# Editing a nanobody against an Actinomycetes carrier domain-containing protein

The target is a carrier domain-containing protein from Actinomycetes.

Target sequence: MSDTKTTLAQLISTVTDLPPEQITDERRFDELDNWTSHTALRLFTALEDRFAIRLDLKTYFQTPTVAALADLIATARPASLPRLR

Starting nanobody, numbered sequentially rather than by an antibody scheme: QVQLQESGGGLVQAGGSLRLSCAASGFISSINIMGWYRQAPGKEREFVAAINRLGGTVYADSVKGRFTISRDNAKNTVYLQMNSLKPEDTAVYYCAALTYYRGEENLYWGQGTQVTVSS

Structure prediction before any mutation:
């Protein structure tokens, strides 16, 4: 899903201060500059808000790549999910 | 406008236990994640543990199996149970709350509570 991956790259770029073009599908989070547990928590809250989803925090923290995270989001995102409050 | 108040720090011998508390007040409905960080003298503040709205938890590798984060929603309080304490756990422990509301991210800190583990 290019829309999901484009949005995800922009959000990762925001929390890491990296250009979105460096956030490729195979990119491992543990290889990103400025990727810390705190940065991961910031992205988590932004993802849940932006995609209107609820993710399991442990599963999220164990997700190793941008592509795997996009898949996690796609699985959690039905076609007409109500907006999170 | 979230306020955080930590308590429960102190001096303990290696191998001992302490329980930290963090009471949240103010606009608490905006809190997505609460957690604990620590800062030893001369070092940067480092992540310890976090808990989200659904009760999911994550821990730094250095504390896994020894520390447990939990919360009491009725009291808007998060706890850090610290067992098998080591001298390297000596630090000021800070409670943190991360809010994300209407596209605005905010991070709130308590004033910190000292934990000292003697050998």
């Amino acid at each position: 899903m290019s829309d999901t991956k484009t949005t995800l790259a922009q959000l990762i770029s925001t929390v890491t201060d990296l250009p979105p073009e460096q956030i490729t599908d195979e990119r491992r989070f543990d290889e990103l500059d400025n990727w810390t547990s705190h940065t991961a928590l910031r992205l988590f809250t932004a993802l849940e808000d932006r995609f209107a989803i609820r993710l399991d925090l442990k599963t999220y923290f164990q997700t190793p790549t941008v592509a795997a995270l996009a898949d996690l989001i796609a699985t959690a995102r039905p076609a007409s999910l109500p907006r999170l409050r | 406008q979230v306020q955080l108040q930590e308590s429960g720090g102190g001096l303990v011998q290696a191998g001992g236990s302490l329980r930290l508390s963090c009471a949240a007040s103010g606009f608490i409905s905006s809190i997505n994640i609460m957690g604990w960080y620590r800062q030893a003298p001369g070092k940067e503040r480092e992540f310890v543990a976090a808990i989200n709205r659904l009760g999911g938890t994550v821990y730094a590798d250095s504390v896994k199996g020894r520390f447990t984060i939990s919360r009491d929603n009725a009291k808007n309080t998060v706890y850090l149970q610290m067992n098998s304490l080591k001298p390297e756990d000596t630090a000021v422990y800070y409670c943190a709350a991360l809010t994300y509301y209407r596209g605005e991210e905010n991070l709130y800190w308590g004033q910190g509570t000292q934990v000292t583990v003697s050998s």

All structures and effects on binding are computed, not measured, and may be mistaken.

## The loops over target L41 and T45

Problem 1: The starting nanobody is the first template, the design to beat. Its CDR3 residue L98 rests against target L41, R42 and T45. What does L98D do?

Solution: Predicted affinity decreases sharply, and no reliable bound structure emerges. Burying a charge beside the target's leucine is probably costly. The template stays, as it does whenever a trial brings no improvement.

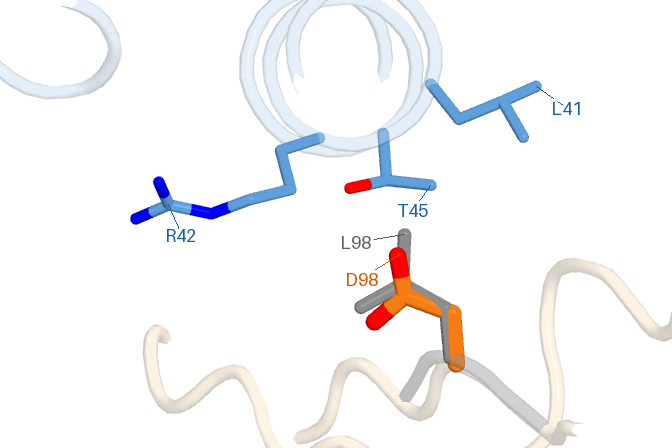
L98D overlaid on the template's pose, with the old side chain gray, the new one orange and target L41, R42 and T45 blue. Dashes in these pictures mark polar contacts in a single prediction; the description keeps to bonds found in a majority of the models.

Problem 2: Binder T57, in CDR2, only grazes target L57 and K58. How does T57W fare?

Solution: Predicted binding is reduced. The tryptophan lies against target K58, so the added contact does not explain the loss.

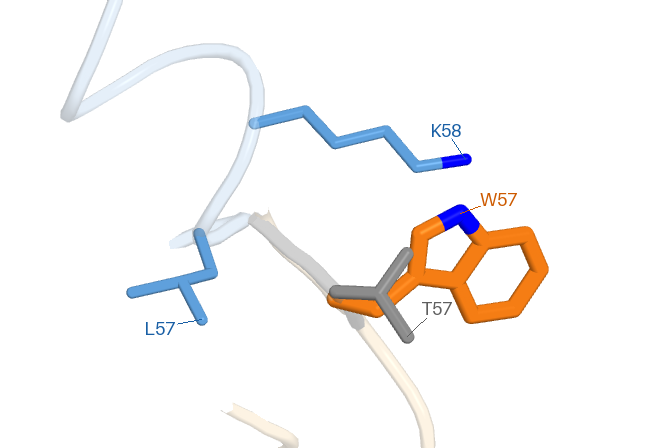
T57W beside target L57 and K58.

Problem 3: Binder A50, in CDR2, touches target L41. In CDR3, Y100 covers target T45, A46 and D49, and E105 forms a salt bridge with target R42. What follows from A50Y+Y100M+E105Y?

Solution: Predicted binding is greatly reduced, and the nanobody cannot be placed with confidence. Tyrosine may be too bulky for the alanine's space, but this trial cannot separate the edits.

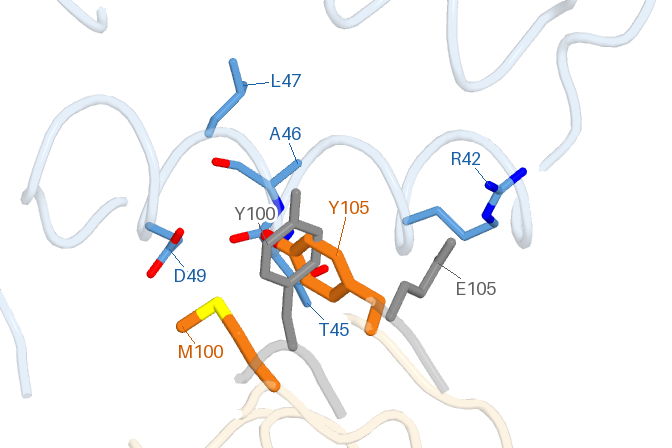
E105Y and Y100M overlaid on the template's pose, near target R42, T45, A46 and D49.

Problem 4: Binder Y100 and E105 meet the target helix between R42 and D49, while binder R102 has no lasting contact. What about Y100L+R102G+E105P?

Solution: Predicted affinity decreases, leaving the bound arrangement uncertain. Proline cannot form the salt bridge, and both it and glycine may alter the shape of CDR3.

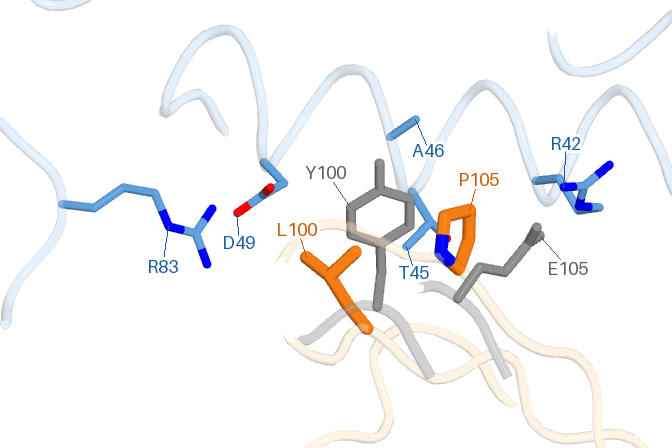
Y100L and E105P near target R42, T45, A46 and D49.

Problem 5: The methyl group of binder A50 sits against target L41. What does A50V do alone?

Solution: There is a large decrease in predicted affinity, with no dependable model of the complex. Valine is also nonpolar but is larger and branched, which suggests very little spare room here.

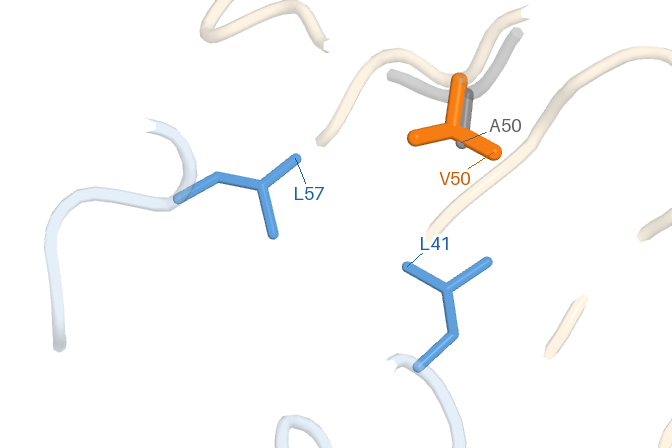
A50V beside target L41 and L57.

Problem 6: Binder N32, in CDR1, touches target T45, as does binder Y100, while binder A50 meets target L41. How does N32Y+A50I+Y100R compare?

Solution: Predicted binding is strongly reduced, and no trustworthy contacts can be assigned. Given the result for A50V, crowding by isoleucine is plausible, though the other edits may contribute.

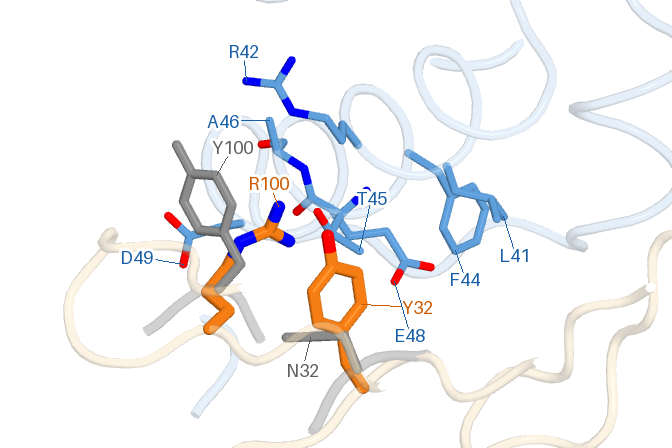
Y100R and N32Y overlaid on the template's pose, near target F44, T45, E48 and D49.

## Target H38 and the neighbouring surface

Problem 7: In CDR3, binder Y101 has no stable partner, and binder L107 leans on target H38. What is the effect of Y101F+L107D?

Solution: Predicted affinity increases, and this variant becomes the template. D107 hydrogen-bonds to target H38, which binder L98 and W109 now also touch. Binder Y100 gains a hydrogen bond to target D49, while L98 leaves target T45. Since F101 makes no lasting contact, a polar partner for the histidine is the likelier cause, although neither edit is tested alone.

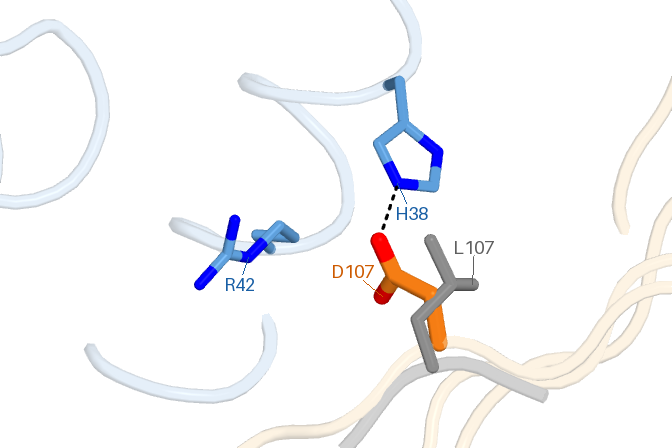
L107D beside target H38 and R42.

Problem 8: Binder N32 touches target T45, and binder D107 hydrogen-bonds to target H38. What happens with N32D+D107G?

Solution: This pair reduces predicted binding. D32 only brushes T45, G107 has no steady partner, and binder L98 loses H38. The missing hydrogen bond may matter, as may the looser CDR1 contact.

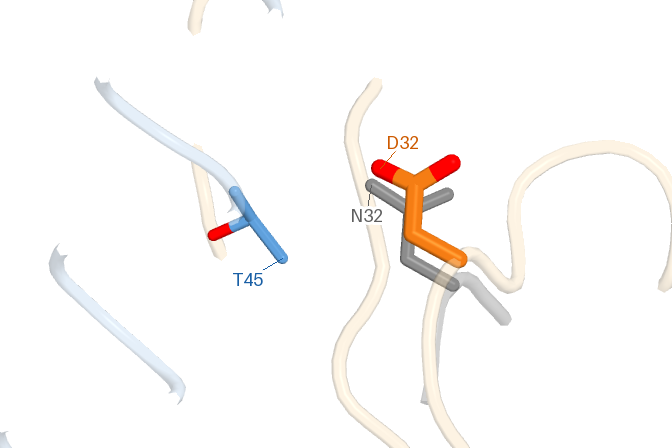
N32D beside target T45.

Problem 9: Binder L98 touches target H38, L41 and R42. Binder Y100 hydrogen-bonds to target D49, and binder E105 pairs with target R42. What does L98H+Y100L+E105Q bring?

Solution: Predicted affinity decreases. H98 retains H38 and L41, L100 touches D49 without a hydrogen bond, and Q105 trades the salt bridge for a hydrogen bond to the R42 backbone. Binder Y37 also loses its hydrogen bond to H38. These losses seem to outweigh a new bond from binder N32 to target T45.

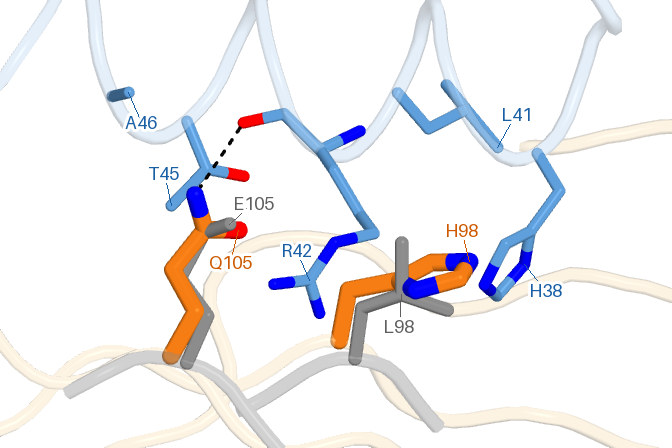
E105Q and L98H near target H38, L41, R42 and T45.

Problem 10: Binder N52, in CDR2, skims target F44 and L57, and binder D107 bonds to target H38. How does N52I+D107F fare?

Solution: Predicted binding is reduced. I52 settles against F44 and L57, and F107 against target H38 and R42. However, the hydrogen bonds from binder positions 107 and 100 disappear, and binder L98 shifts from target H38 and L41 to T45. Extra nonpolar contact apparently does not repay that disruption.

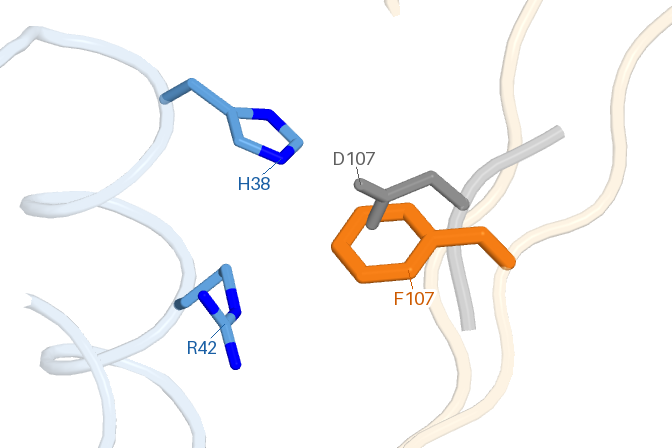
D107F beside target H38 and R42.

## CDR2, CDR3 and target E48 and D49

Problem 11: Binder L54, in CDR2, makes only glancing contact with target R54. What does L54R do?

Solution: Predicted binding is improved, and the edit joins the template. The new arginine forms a salt bridge with target E48, hydrogen-bonds to the backbone of target L55 and lies against target R54. Those interactions presumably outweigh the repulsion between the two arginines.

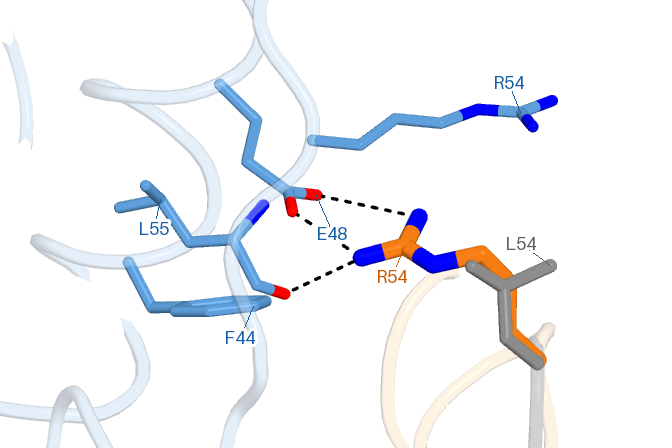
L54R among target F44, E48, R54 and L55.

Problem 12: Binder N106, in CDR3, has no persistent contact with the target. What is the effect of N106D?

Solution: Predicted binding is essentially unchanged, so the template keeps N106. The aspartate finds no partner either, which probably explains why its charge matters little.

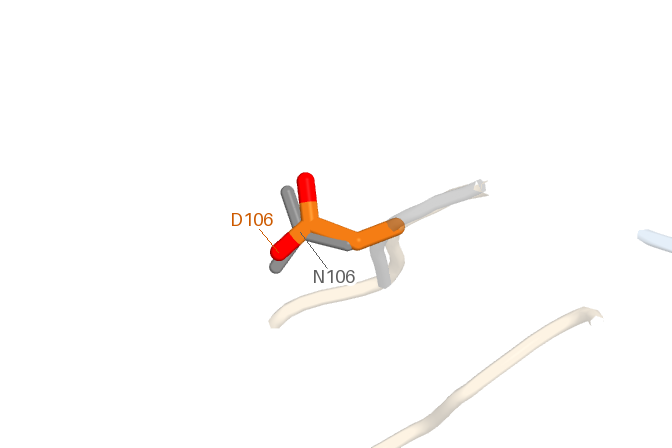
N106D, with no target residue near enough to draw.

Problem 13: Binder I33, in CDR1, rests on target L41, while binder R54 engages target E48, R54 and L55. What follows from I33H+R54Y?

Solution: Predicted affinity decreases steeply, and the complex has no reliable arrangement. Histidine brings polarity to a hydrophobic contact, and tyrosine cannot make the salt bridge. Either or both could be responsible.

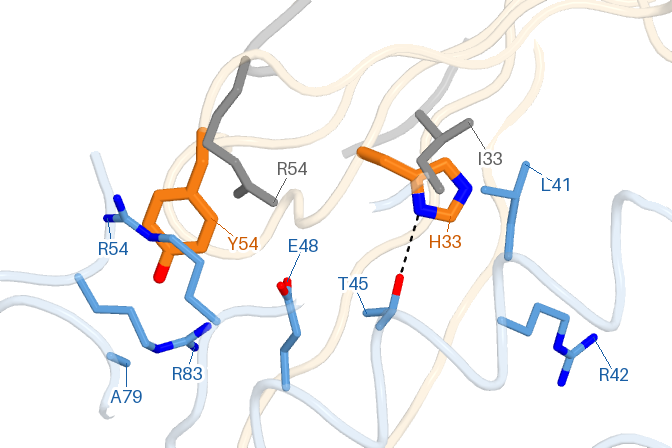
R54Y and I33H with target residues including L41, T45, E48 and R54.

Problem 14: Binder G56, in CDR2, just reaches target L57. Binder Y100 touches target T45 and hydrogen-bonds to target D49. How does G56D+Y100W compare?

Solution: Predicted binding is about unchanged, and neither edit is kept. W100 preserves the hydrogen bond and adds target A46. Binder D56 meets target L57 but sits near the like charge of target D56. Gains and costs may cancel, or both edits may be neutral.

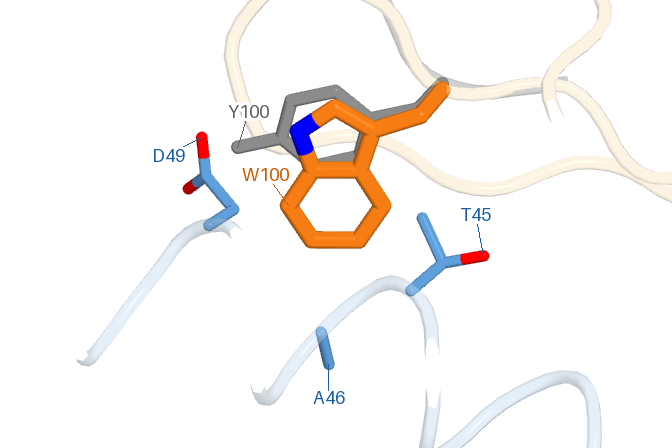
Y100W beside target T45, A46 and D49.

Problem 15: Binder Y100 still rests on target T45 and bonds to target D49. What happens with Y100N?

Solution: The edit leaves predicted binding roughly unchanged and is not adopted. N100 touches only D49, without the hydrogen bond. Binder I33 gains contact with target T45, and binder E105 hydrogen-bonds to target T45 and the A46 backbone, which may compensate.

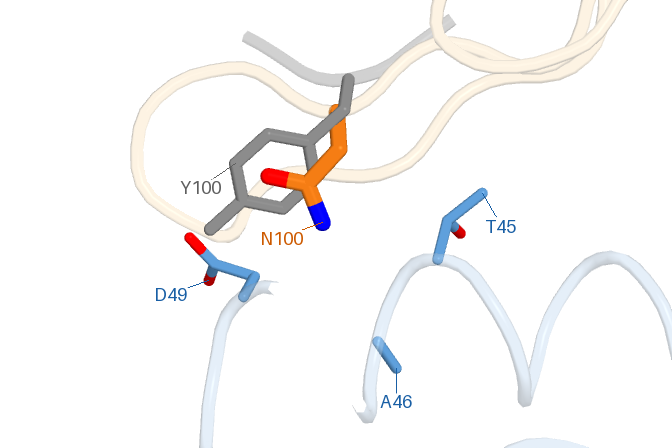
Y100N beside target T45, A46 and D49.

## The surface around target T45 and A46

Problem 16: Binder N32 touches target T45, binder T99 in CDR3 has no regular contact, and binder E105 forms a salt bridge with target R42. What does N32V+T99S+E105Y do?

Solution: Predicted affinity increases, and all three edits enter the template. Y105 spreads across target T14, V15, R42 and A46, V32 adds target F44, and S99 grazes T45. Binder I33 also gains target F44 and L57. Broader nonpolar packing probably outweighs losing the salt bridge and binder Y100's hydrogen bond to target D49, though no edit can be credited alone. The earlier loss in a trial containing E105Y may reflect its companion edits, especially A50Y.

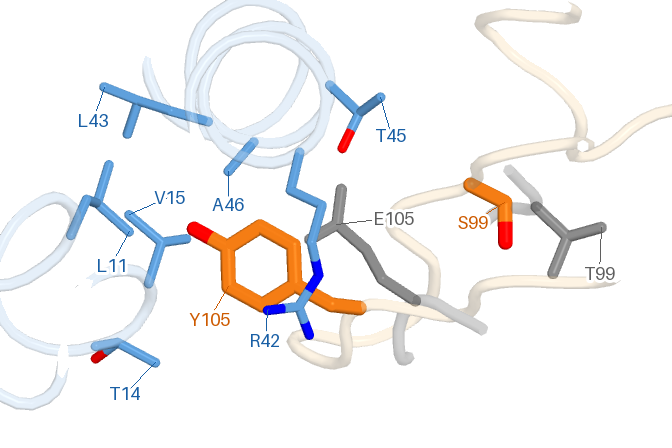
E105Y and T99S near target T14, V15, R42, T45 and A46.

Problem 17: Binder Y100 now lies against target T45, A46, D49 and R50. How does Y100F fare?

Solution: Predicted binding is greatly reduced, so the template keeps tyrosine. F100 retains only D49, and binder V32, I33 and F47 each lose a contact. A polar group may suit this charged patch, which would fit the tolerance of asparagine and tryptophan in the previous template. Still, Y100 has no hydrogen bond to D49 here, so the contacts do not fully explain the size of the loss.

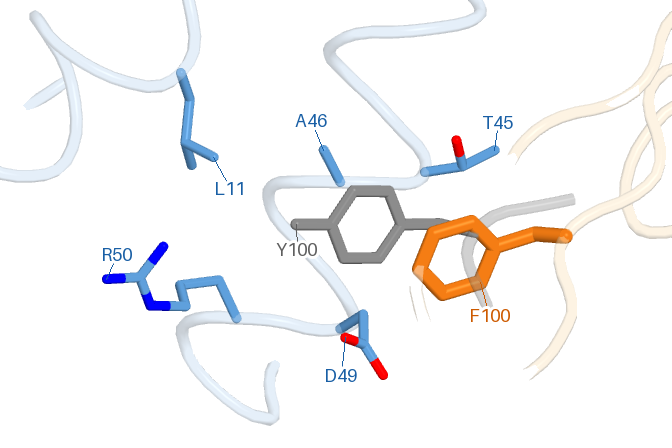
Y100F near target T45, A46, D49 and R50.

## The whole interface

The best design comes from trial 16 and carries N32V+L54R+T99S+Y101F+E105Y+L107D. Its predicted binding is greatly improved over the start, and its interface is modelled with confidence.

Final sequence: QVQLQESGGGLVQAGGSLRLSCAASGFISSIVIMGWYRQAPGKEREFVAAINRRGGTVYADSVKGRFTISRDNAKNTVYLQMNSLKPEDTAVYYCAALSYFRGEYNDYWGQGTQVTVSS

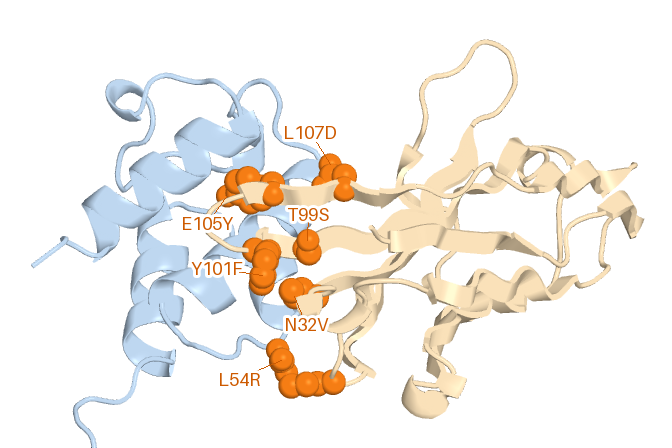
The final complex, with the target pale blue, the binder pale orange and side chains that differ from the start as orange spheres.

The predictions favor a closely fitted nonpolar center, with binder V32, I33, F47, A50, V58 and L98 covering the patch formed by target L41, F44, L57 and F61. Binder position 50 does best as a small alanine, and position 98 as leucine among the residues tried.

Around that center, they favor side chains matched to particular partners. Binder D107 hydrogen-bonds to target H38, flanked by framework Y37 and W109, and in the final model also forms a salt bridge with target R42. A long, positive arginine at binder position 54 reaches target E48. An aromatic ring at binder position 105 extends toward target T14 and V15, and binder Y100 keeps its hydroxyl near target D49 and R50.

The predictions disfavor extra bulk at binder position 50, a negative charge at 98, tryptophan at 57 and phenylalanine at 100. They also disfavor the combinations that remove binder D107 or R54. Added contact alone does not ensure higher predicted affinity, particularly when it comes at the expense of the hydrogen bonds to target H38.